Q: The target is a bacterial glycosyltransferase subfamily 4-like N-terminal domain-containing protein, possibly just one domain of it, with this sequence: MGILPWLEETVRASDSSGKVCVMTSVHPPFDPRIFHKEAQTLVQAGYEVVLIAPHDKESENVDGVHIIGLPRYKRRFYRPLNWWRILRVALRQKADVYHFHDPELLPIGLWLQWWTGKPVVYDVHETLS

The starting design is a 63-residue minibinder: ERGLAILVYVEEDGELYARFEFRGASRRVVERIVRYLRALFGYEVEAREDDDGYYLTVRLPAR

Modelled complex:
Amino acid sequence: MGILPWLEETVRASDSSGKVCVMTSVHPPFDPRIFHKEAQTLVQAGYEVVLIAPHDKESENVDGVHIIGLPRYKRRFYRPLNWWRILRVALRQKADVYHFHDPELLPIGLWLQWWTGKPVVYDVHETLS
Amino acid sequence: ERGLAILVYVEEDGELYARFEFRGASRRVVERIVRYLRALFGYEVEAREDDDGYYLTVRLPAR
């Protein structure tokens, strides 16, 4: 309870889920929270889900989630290459929502929001007090 | 931060909250975010409007 009436009517009247592009530069693709709790829930709700994460495969589909793999770099100085790769791949998805999990991706998230005008969600894994 | 919807998870007193702001956001952006959050969390989403824009609070049970 407490949802604005115009918002409830608009959300109820919409018959479509959308496409979500989920991004992480540091978590594995089968992370309990990212994949098992969130991505699978979104698939069950009817969303098309793309997950961009460090992975040994270039791509695969698991339980309805399309995983796009990022190279795993051991040296930190080449980590920015994954930033630009994430941005490039995410833009190609033309998603309705962009969802990221890492503070280092905040500039990319802001860029995506500015460029696409779509909602961007920063999912903070740390508790703030 | 205009036109940005940021979701920040905050834990208080053993409960996990999700909070974000829609300052400068259109109603379309708000609608998409609420639909997404309902699909993701499955909880009631309470939206409030003030002079500065919209903000949402989502109460999650213990994680």

Where do they meet?

A: The binder's first strand lies along the target's strand around Val121 to Asp123. Its helix touches the target's Trp6, Leu7, Thr10 and Val11, and a largely hydrophobic patch including Val20, Leu42, Tyr47 and Val97. All structures and binding outcomes here are computed, not measured.

Q: Does the binder bind better with V10F+V29I+R35P?

A: No, predicted binding is about the same. Ile29 keeps the contact with target Pro119, Phe10 finds no steady partner, and helix residue 35 stops packing against target Val11 and only grazes Ser14. Proline usually strains a helix, but no net cost shows here. The start remains the baseline.

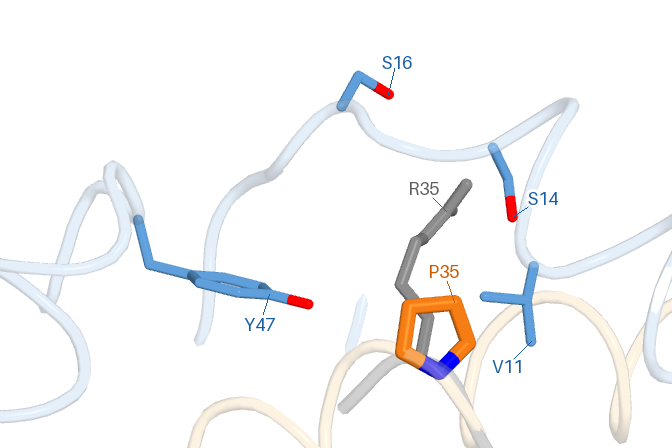
R35P near target Val11, Ser14, Ser16 and Tyr47, with the old side chain gray, the new one orange and target residues blue. Dashes in these pictures mark polar contacts in a single prediction; some don't hold up in repeat predictions, and the text doesn't count them.

Q: Does L4I+L7Q+E11D bring about stronger binding?

A: No, modelled binding weakens, and no reliable pose emerges. In the baseline, binder Leu4 and Leu7 rest on target Leu110 and Val121, while binder Glu11 hydrogen-bonds to target Thr127. Polar glutamine may suit the valine poorly, and aspartate has a shorter reach.

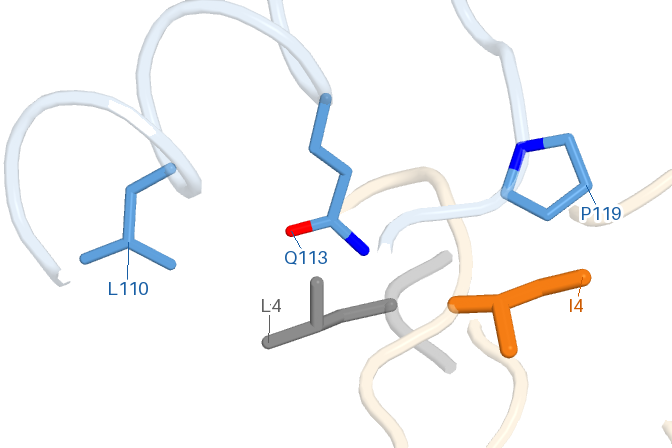
L4I beside target Leu110, Gln113 and Pro119.

Q: Does L7E+E31K+Y36K strengthen binding?

A: No, it is predicted to get weaker, with the binder's placement uncertain. Binder Tyr36 normally sits in the hydrophobic patch and hydrogen-bonds to target His99. Burying charges there and against target Val121 is probably costly, and the charge beside target Thr10 is reversed too.

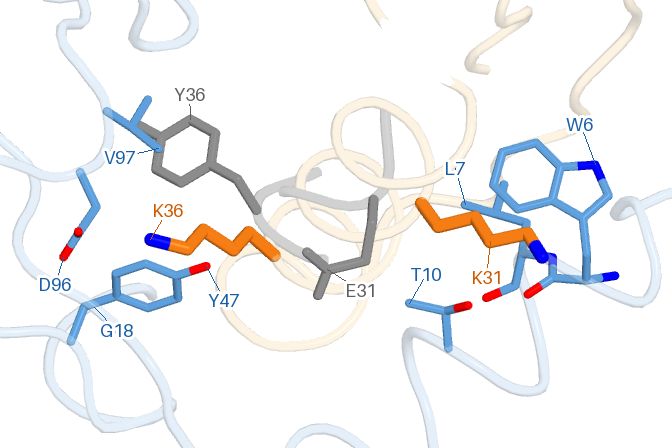
Y36K and E31K overlaid on the baseline pose, with target Trp6, Thr10, Tyr47 and Val97.

Q: Is binding better with R38V+A47G+R63H?

A: No, it is computed to be about the same. Binder position 38 trades a salt bridge with target Glu8 for packing on Val11, which may even out. Gly47 only brushes target Leu4, where alanine packed, and His63 has no lasting contact.

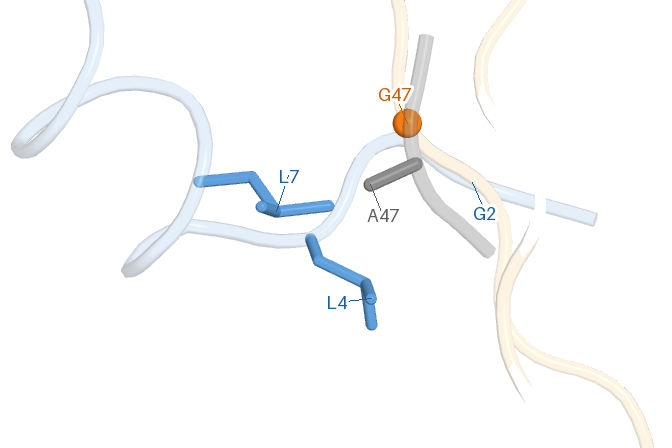
A47G near target Gly2, Leu4 and Leu7.

Q: Does I6L+V8Y give stronger binding?

A: No, the prediction matches the baseline. Binder Leu6 lies against target Tyr122 as isoleucine did, and Tyr8 adds target Leu128 to the Val124 contact. Binder Tyr9 loses its hydrogen bond to target Asp123, possibly offsetting the added packing.

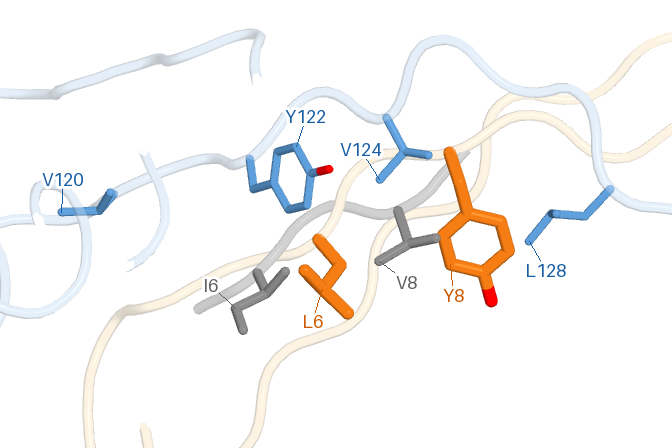
V8Y and I6L along target Val120, Tyr122, Val124 and Leu128.

Q: Does E11N+R32Y+V34D strengthen binding?

A: No, predicted binding gets weaker, without a dependable pose. Tyrosine cannot reproduce binder Arg32's salt bridge to target Asp96, and Asp34 brings a charge where valine met the target's oily Leu7 and Val11. Either could hurt, as could shortening binder residue 11.

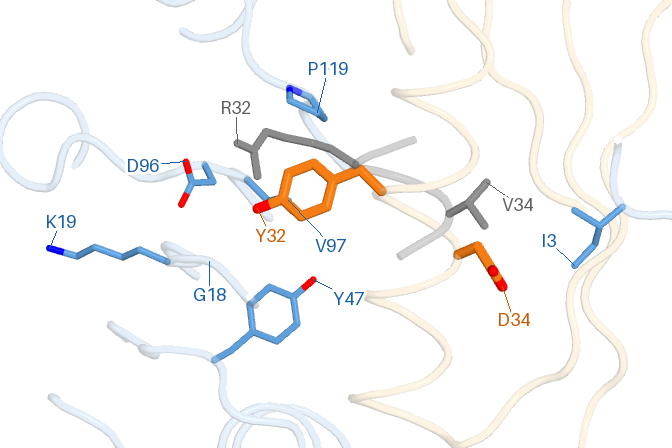
R32Y and V34D overlaid on the baseline pose, with target Ile3, Asp96, Val97 and Pro119.

Q: Does the binder bind better with V34Y+G53T+R63Q?

A: Yes, better in the prediction, and this becomes the baseline. Tyr34 covers target Leu7 and Val11 as valine did, perhaps more fully with its broad ring. Thr53 and Gln63 make no steady contact but could influence the fold. Binder Phe20 also gains packing on target Val121, and binder Glu11 a backbone hydrogen bond to Leu128.

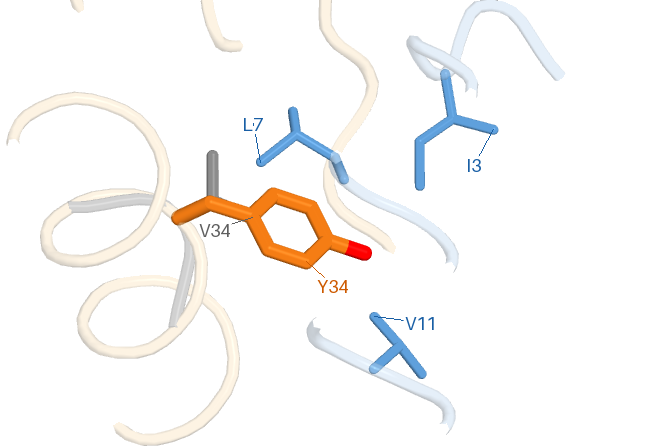
V34Y against target Ile3, Leu7 and Val11.

Q: Does Y36V+Q63D produce stronger binding?

A: No, modelled binding weakens sharply, and the pose becomes unreliable. Binder Gln63 had no steady partner, so suspicion falls on position 36. Valine is hydrophobic, but probably too short to fill the patch, and has no hydroxyl for target His99.

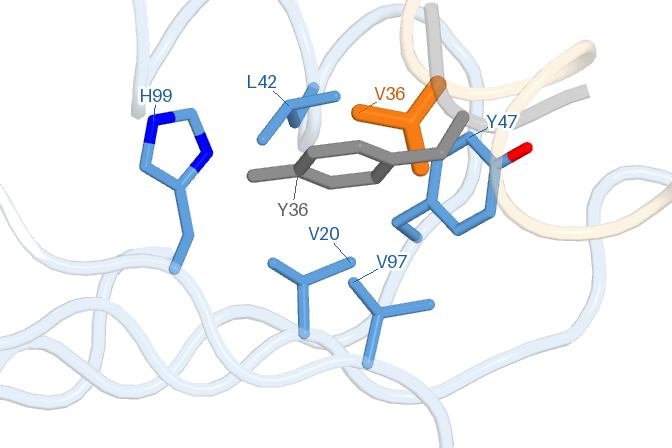
Y36V among target Val20, Leu42, Tyr47, Val97 and His99.

Q: Does Y34E+E46I+Y54W strengthen binding?

A: No, it is expected to get weaker. None of the new side chains holds a steady contact, whereas Tyr34 packed on target Leu7 and Val11, and Tyr54 on target Leu4 and Trp6. Binder Arg27 and Val30 also leave Trp6, suggesting that this whole hydrophobic region disengages.

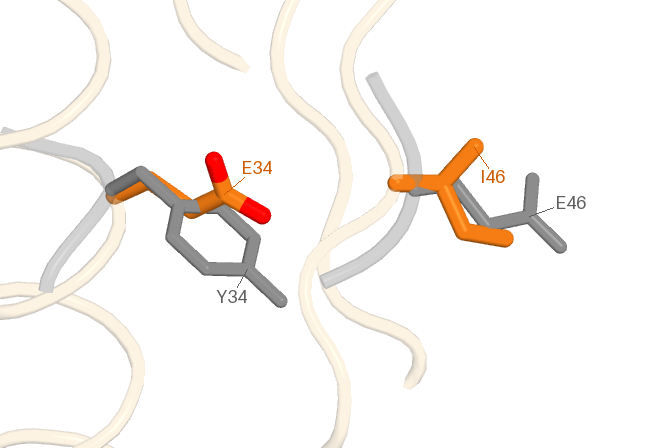
Y34E and E46I, with the old binder overlaid on the new pose and no target residue near enough to draw.

Q: Is binding better with E1Q+F22M?

A: Yes, predicted binding improves, and both mutations join the baseline. Neither position steadily touches the target before or after, so direct contacts offer no explanation. The effect may be indirect: binder Arg35 now hydrogen-bonds to target Ser14.

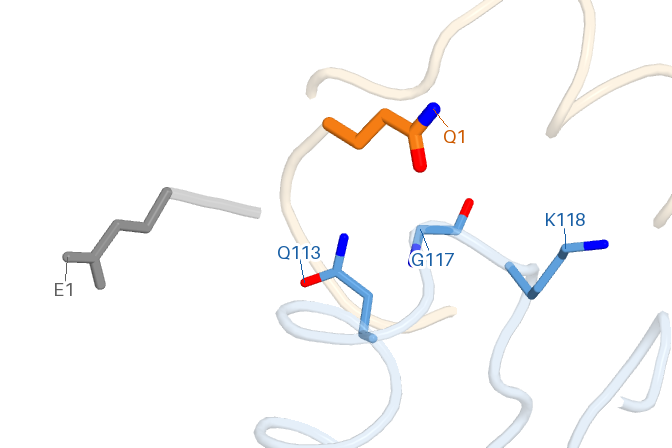
E1Q near target Gln113, Gly117 and Lys118, with the old binder overlaid on the new pose.

Q: Does L7F+R32M lead to stronger binding?

A: No, computed binding weakens. Binder Phe7 preserves leucine's packing and its backbone hydrogen bonds to target Tyr122 and Val124. Met32 still touches target Asp96 and Pro119 but loses the salt bridge and the Val97 contact. The missing charge is a plausible cause, though binder Tyr9 also loses hydrogen bonds.

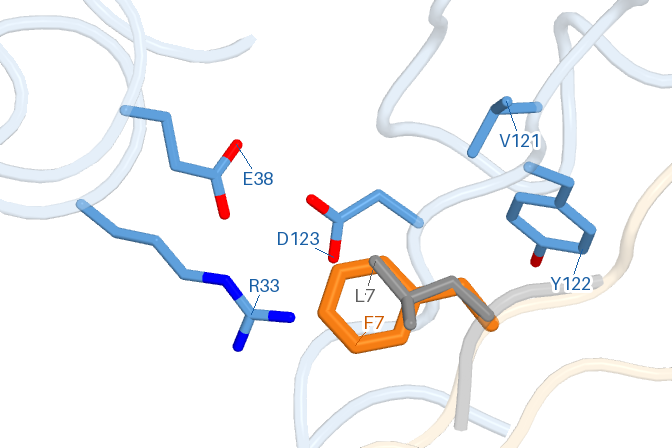
L7F beside target Arg33, Glu38, Val121, Tyr122 and Asp123.

Q: Does V29I+R35P+L60V strengthen binding?

A: No, it gets weaker in the model. Ile29 keeps target Pro119 and adds Lys118, while position 60 stays clear of the interface. Pro35 packs on target Thr10 and Val11 but cannot make arginine's hydrogen bonds to Thr10 and Ser14. The starting design lacked those bonds, which may be why it tolerated proline.

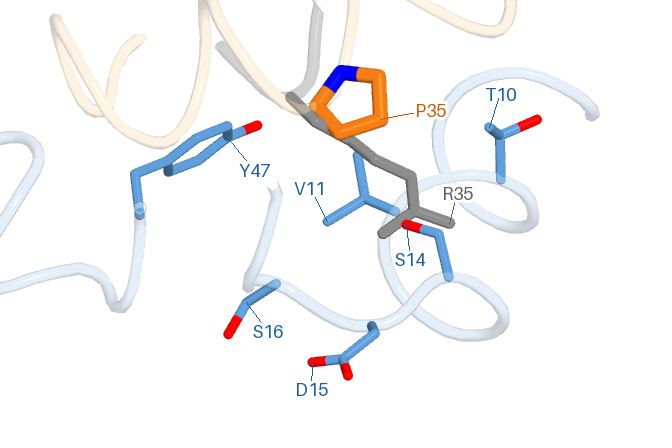
R35P near target Thr10, Val11 and Ser14.

Q: Does the binder do better with E11S+Y34H+R35K?

A: No, predicted binding is worse. Ser11 loses the backbone bond to target Leu128. His34 still meets target Leu7 and Val11, but with a smaller, more polar ring, and Lys35 bonds to the backbone of target Asp15 in place of Thr10 and Ser14. Any of these could contribute.

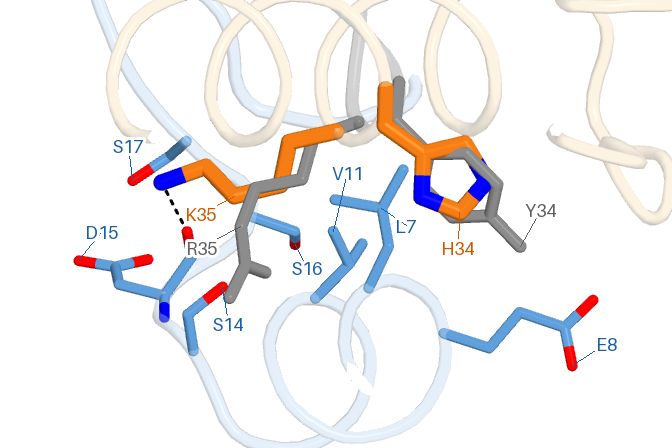
R35K and Y34H with target Leu7, Val11, Ser14, Asp15 and Ser16.

Q: Does E11D+R32Y+L40F bring stronger binding?

A: No, modelled binding is far weaker, with no trustworthy pose. The salt bridge to target Asp96 is again impossible, and phenylalanine may crowd the space where binder Leu40 met target Glu38 and Leu42. Binder Glu11, whose backbone bonded to target Leu128, changes too, so the cause stays open.

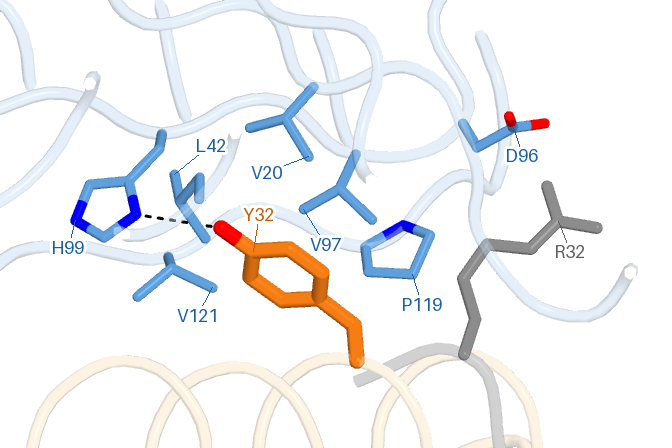
R32Y with target Asp96, Val97, His99 and Pro119.

Q: Does Q1S+E11Y+A39Y strengthen binding?

A: No, it is predicted to get much weaker. Ser1 barely reaches the target, and Tyr11 gives up the backbone bond to target Leu128. Tyr39 adds target Ala45 to alanine's Tyr47 contact, but its bulk may shift the binder, whose Phe20 leaves target Val121.

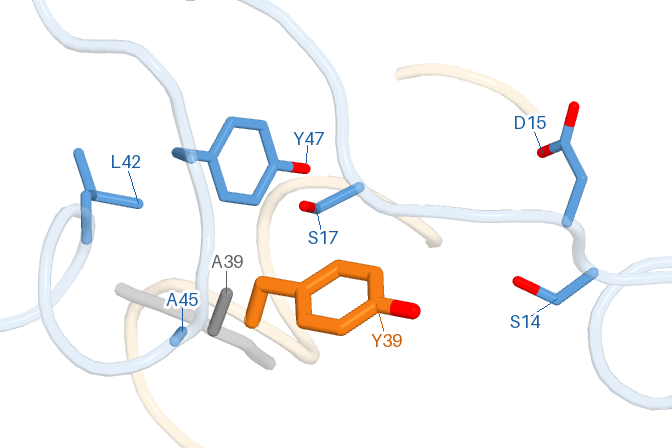
A39Y beside target Leu42, Ala45 and Tyr47.

Q: Is binding better with R27Y+R35K+A47W?

A: No, the prediction is worse. Tyr27 loses arginine's packing on target Trp6, and Trp47 loses both the packing on target Leu4 and a backbone bond to Gly2. Lys35 bonds only to target Ser16. The new rings seem to fit poorly around the target's N-terminus.

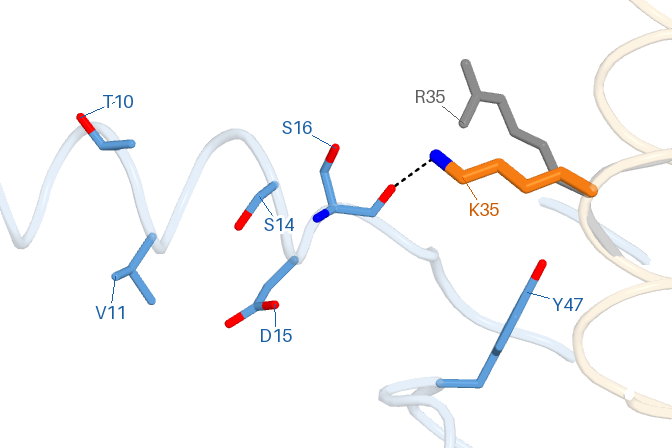
R35K near target Thr10, Val11, Ser14 and Ser16.

Q: Does V8R+V10F+E49L bring about stronger binding?

A: Yes, stronger binding is predicted, and this variant becomes the baseline. Arg8 retains the packing on target Val124, but Phe10 only skims target Leu128, and Leu49 drops the contact with target Leu4. Those changes do not explain the gain. Elsewhere, binder Val30 and Tyr36 pick up target Leu7 and Val121, and binder Tyr9 trades its hydrogen bonds for one to target Glu38.

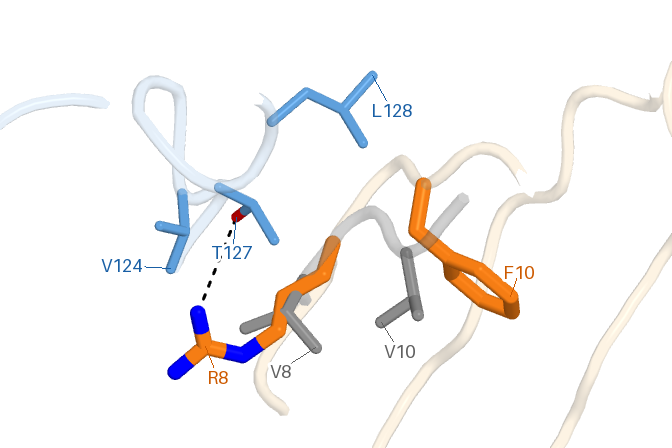
V8R and V10F near target Val124, Thr127 and Leu128.

Q: Does V29I+E31A strengthen binding?

A: No, computed binding gets far weaker. Position 29 stays on target Pro119. Binder Glu31 lay against target Trp6 and Thr10, whereas alanine reaches only Thr10. Binder Gly3 also loses its backbone hydrogen bond to target Gln113.

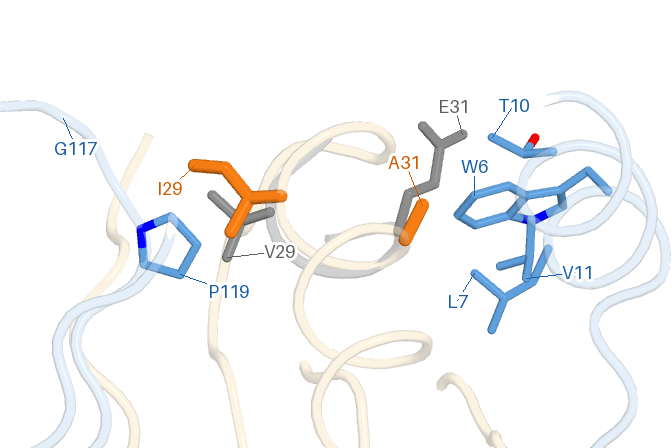
E31A and V29I with target Trp6, Thr10 and Pro119.

Q: Does the binder bind better with L16I+E31A?

A: No, it is predicted to be far worse. Binder residue 16 scarcely touches target Leu128 either way, while the contacts from position 31 to target Trp6 and from Gly3 to target Gln113 vanish again. E31A is never tested alone, but two large drops with different partners suggest that glutamate's length matters.

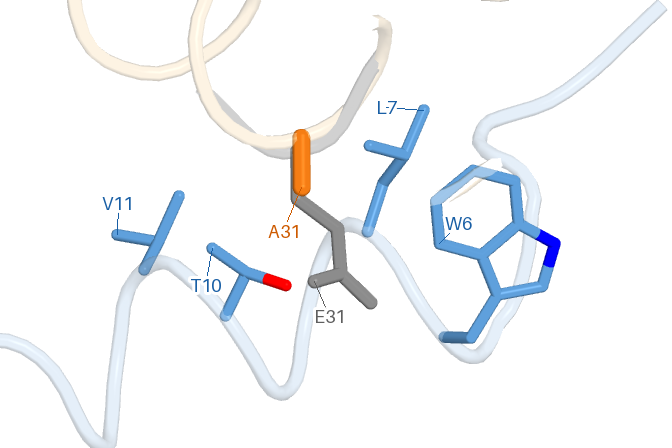
E31A beside target Trp6, Leu7, Thr10 and Val11.

Q: Which design is best overall?

A: The one carrying E1Q+V8R+V10F+F22M+V34Y+E49L+G53T+R63Q, predicted to bind far better than the start, with a confidently modelled interface.

Its sequence is: QRGLAILRYFEEDGELYARFEMRGASRRVVERIYRYLRALFGYEVEARLDDDTYYLTVRLPAQ

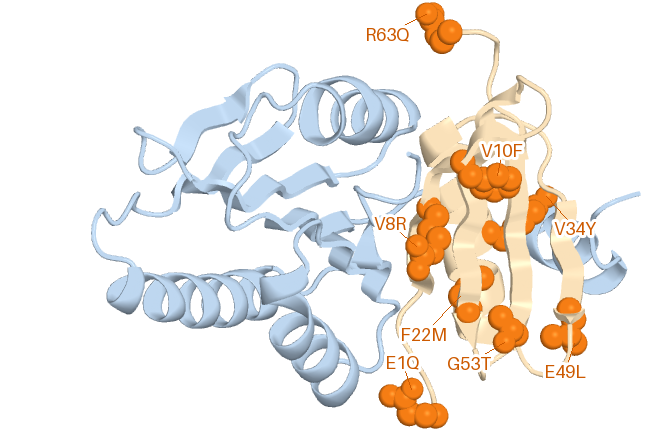
The final complex, with the target pale blue, the binder pale orange and side chains that differ from the start as orange spheres.

Q: What does this target want from a binder?

A: The predictions favor a strand and a helix working together, though grouped mutations leave individual roles as inferences. On the strand, binder Ala5 and Leu7 pair through their backbones with target Val120, Tyr122 and Val124. Leucine suits position 7, while positions 6 and 8 accept some variety.

On the helix, the predictions favor Tyr36 filling the hydrophobic patch and bonding to target His99, Arg32 pairing with target Asp96, Glu31 reaching target Trp6, and Tyr34 covering target Leu7 and Val11. Binder Arg27, Val30 and Tyr54 also surround the target's Trp6.

They disfavor charges at binder positions 7, 34 and 36, short side chains at 31 and 36, loss of the positive charge at 32, and replacing Glu11. Large rings at 39, 40 and 47 also appear only in variants predicted to bind worse, so this surface seems to reward a close fit more than added bulk.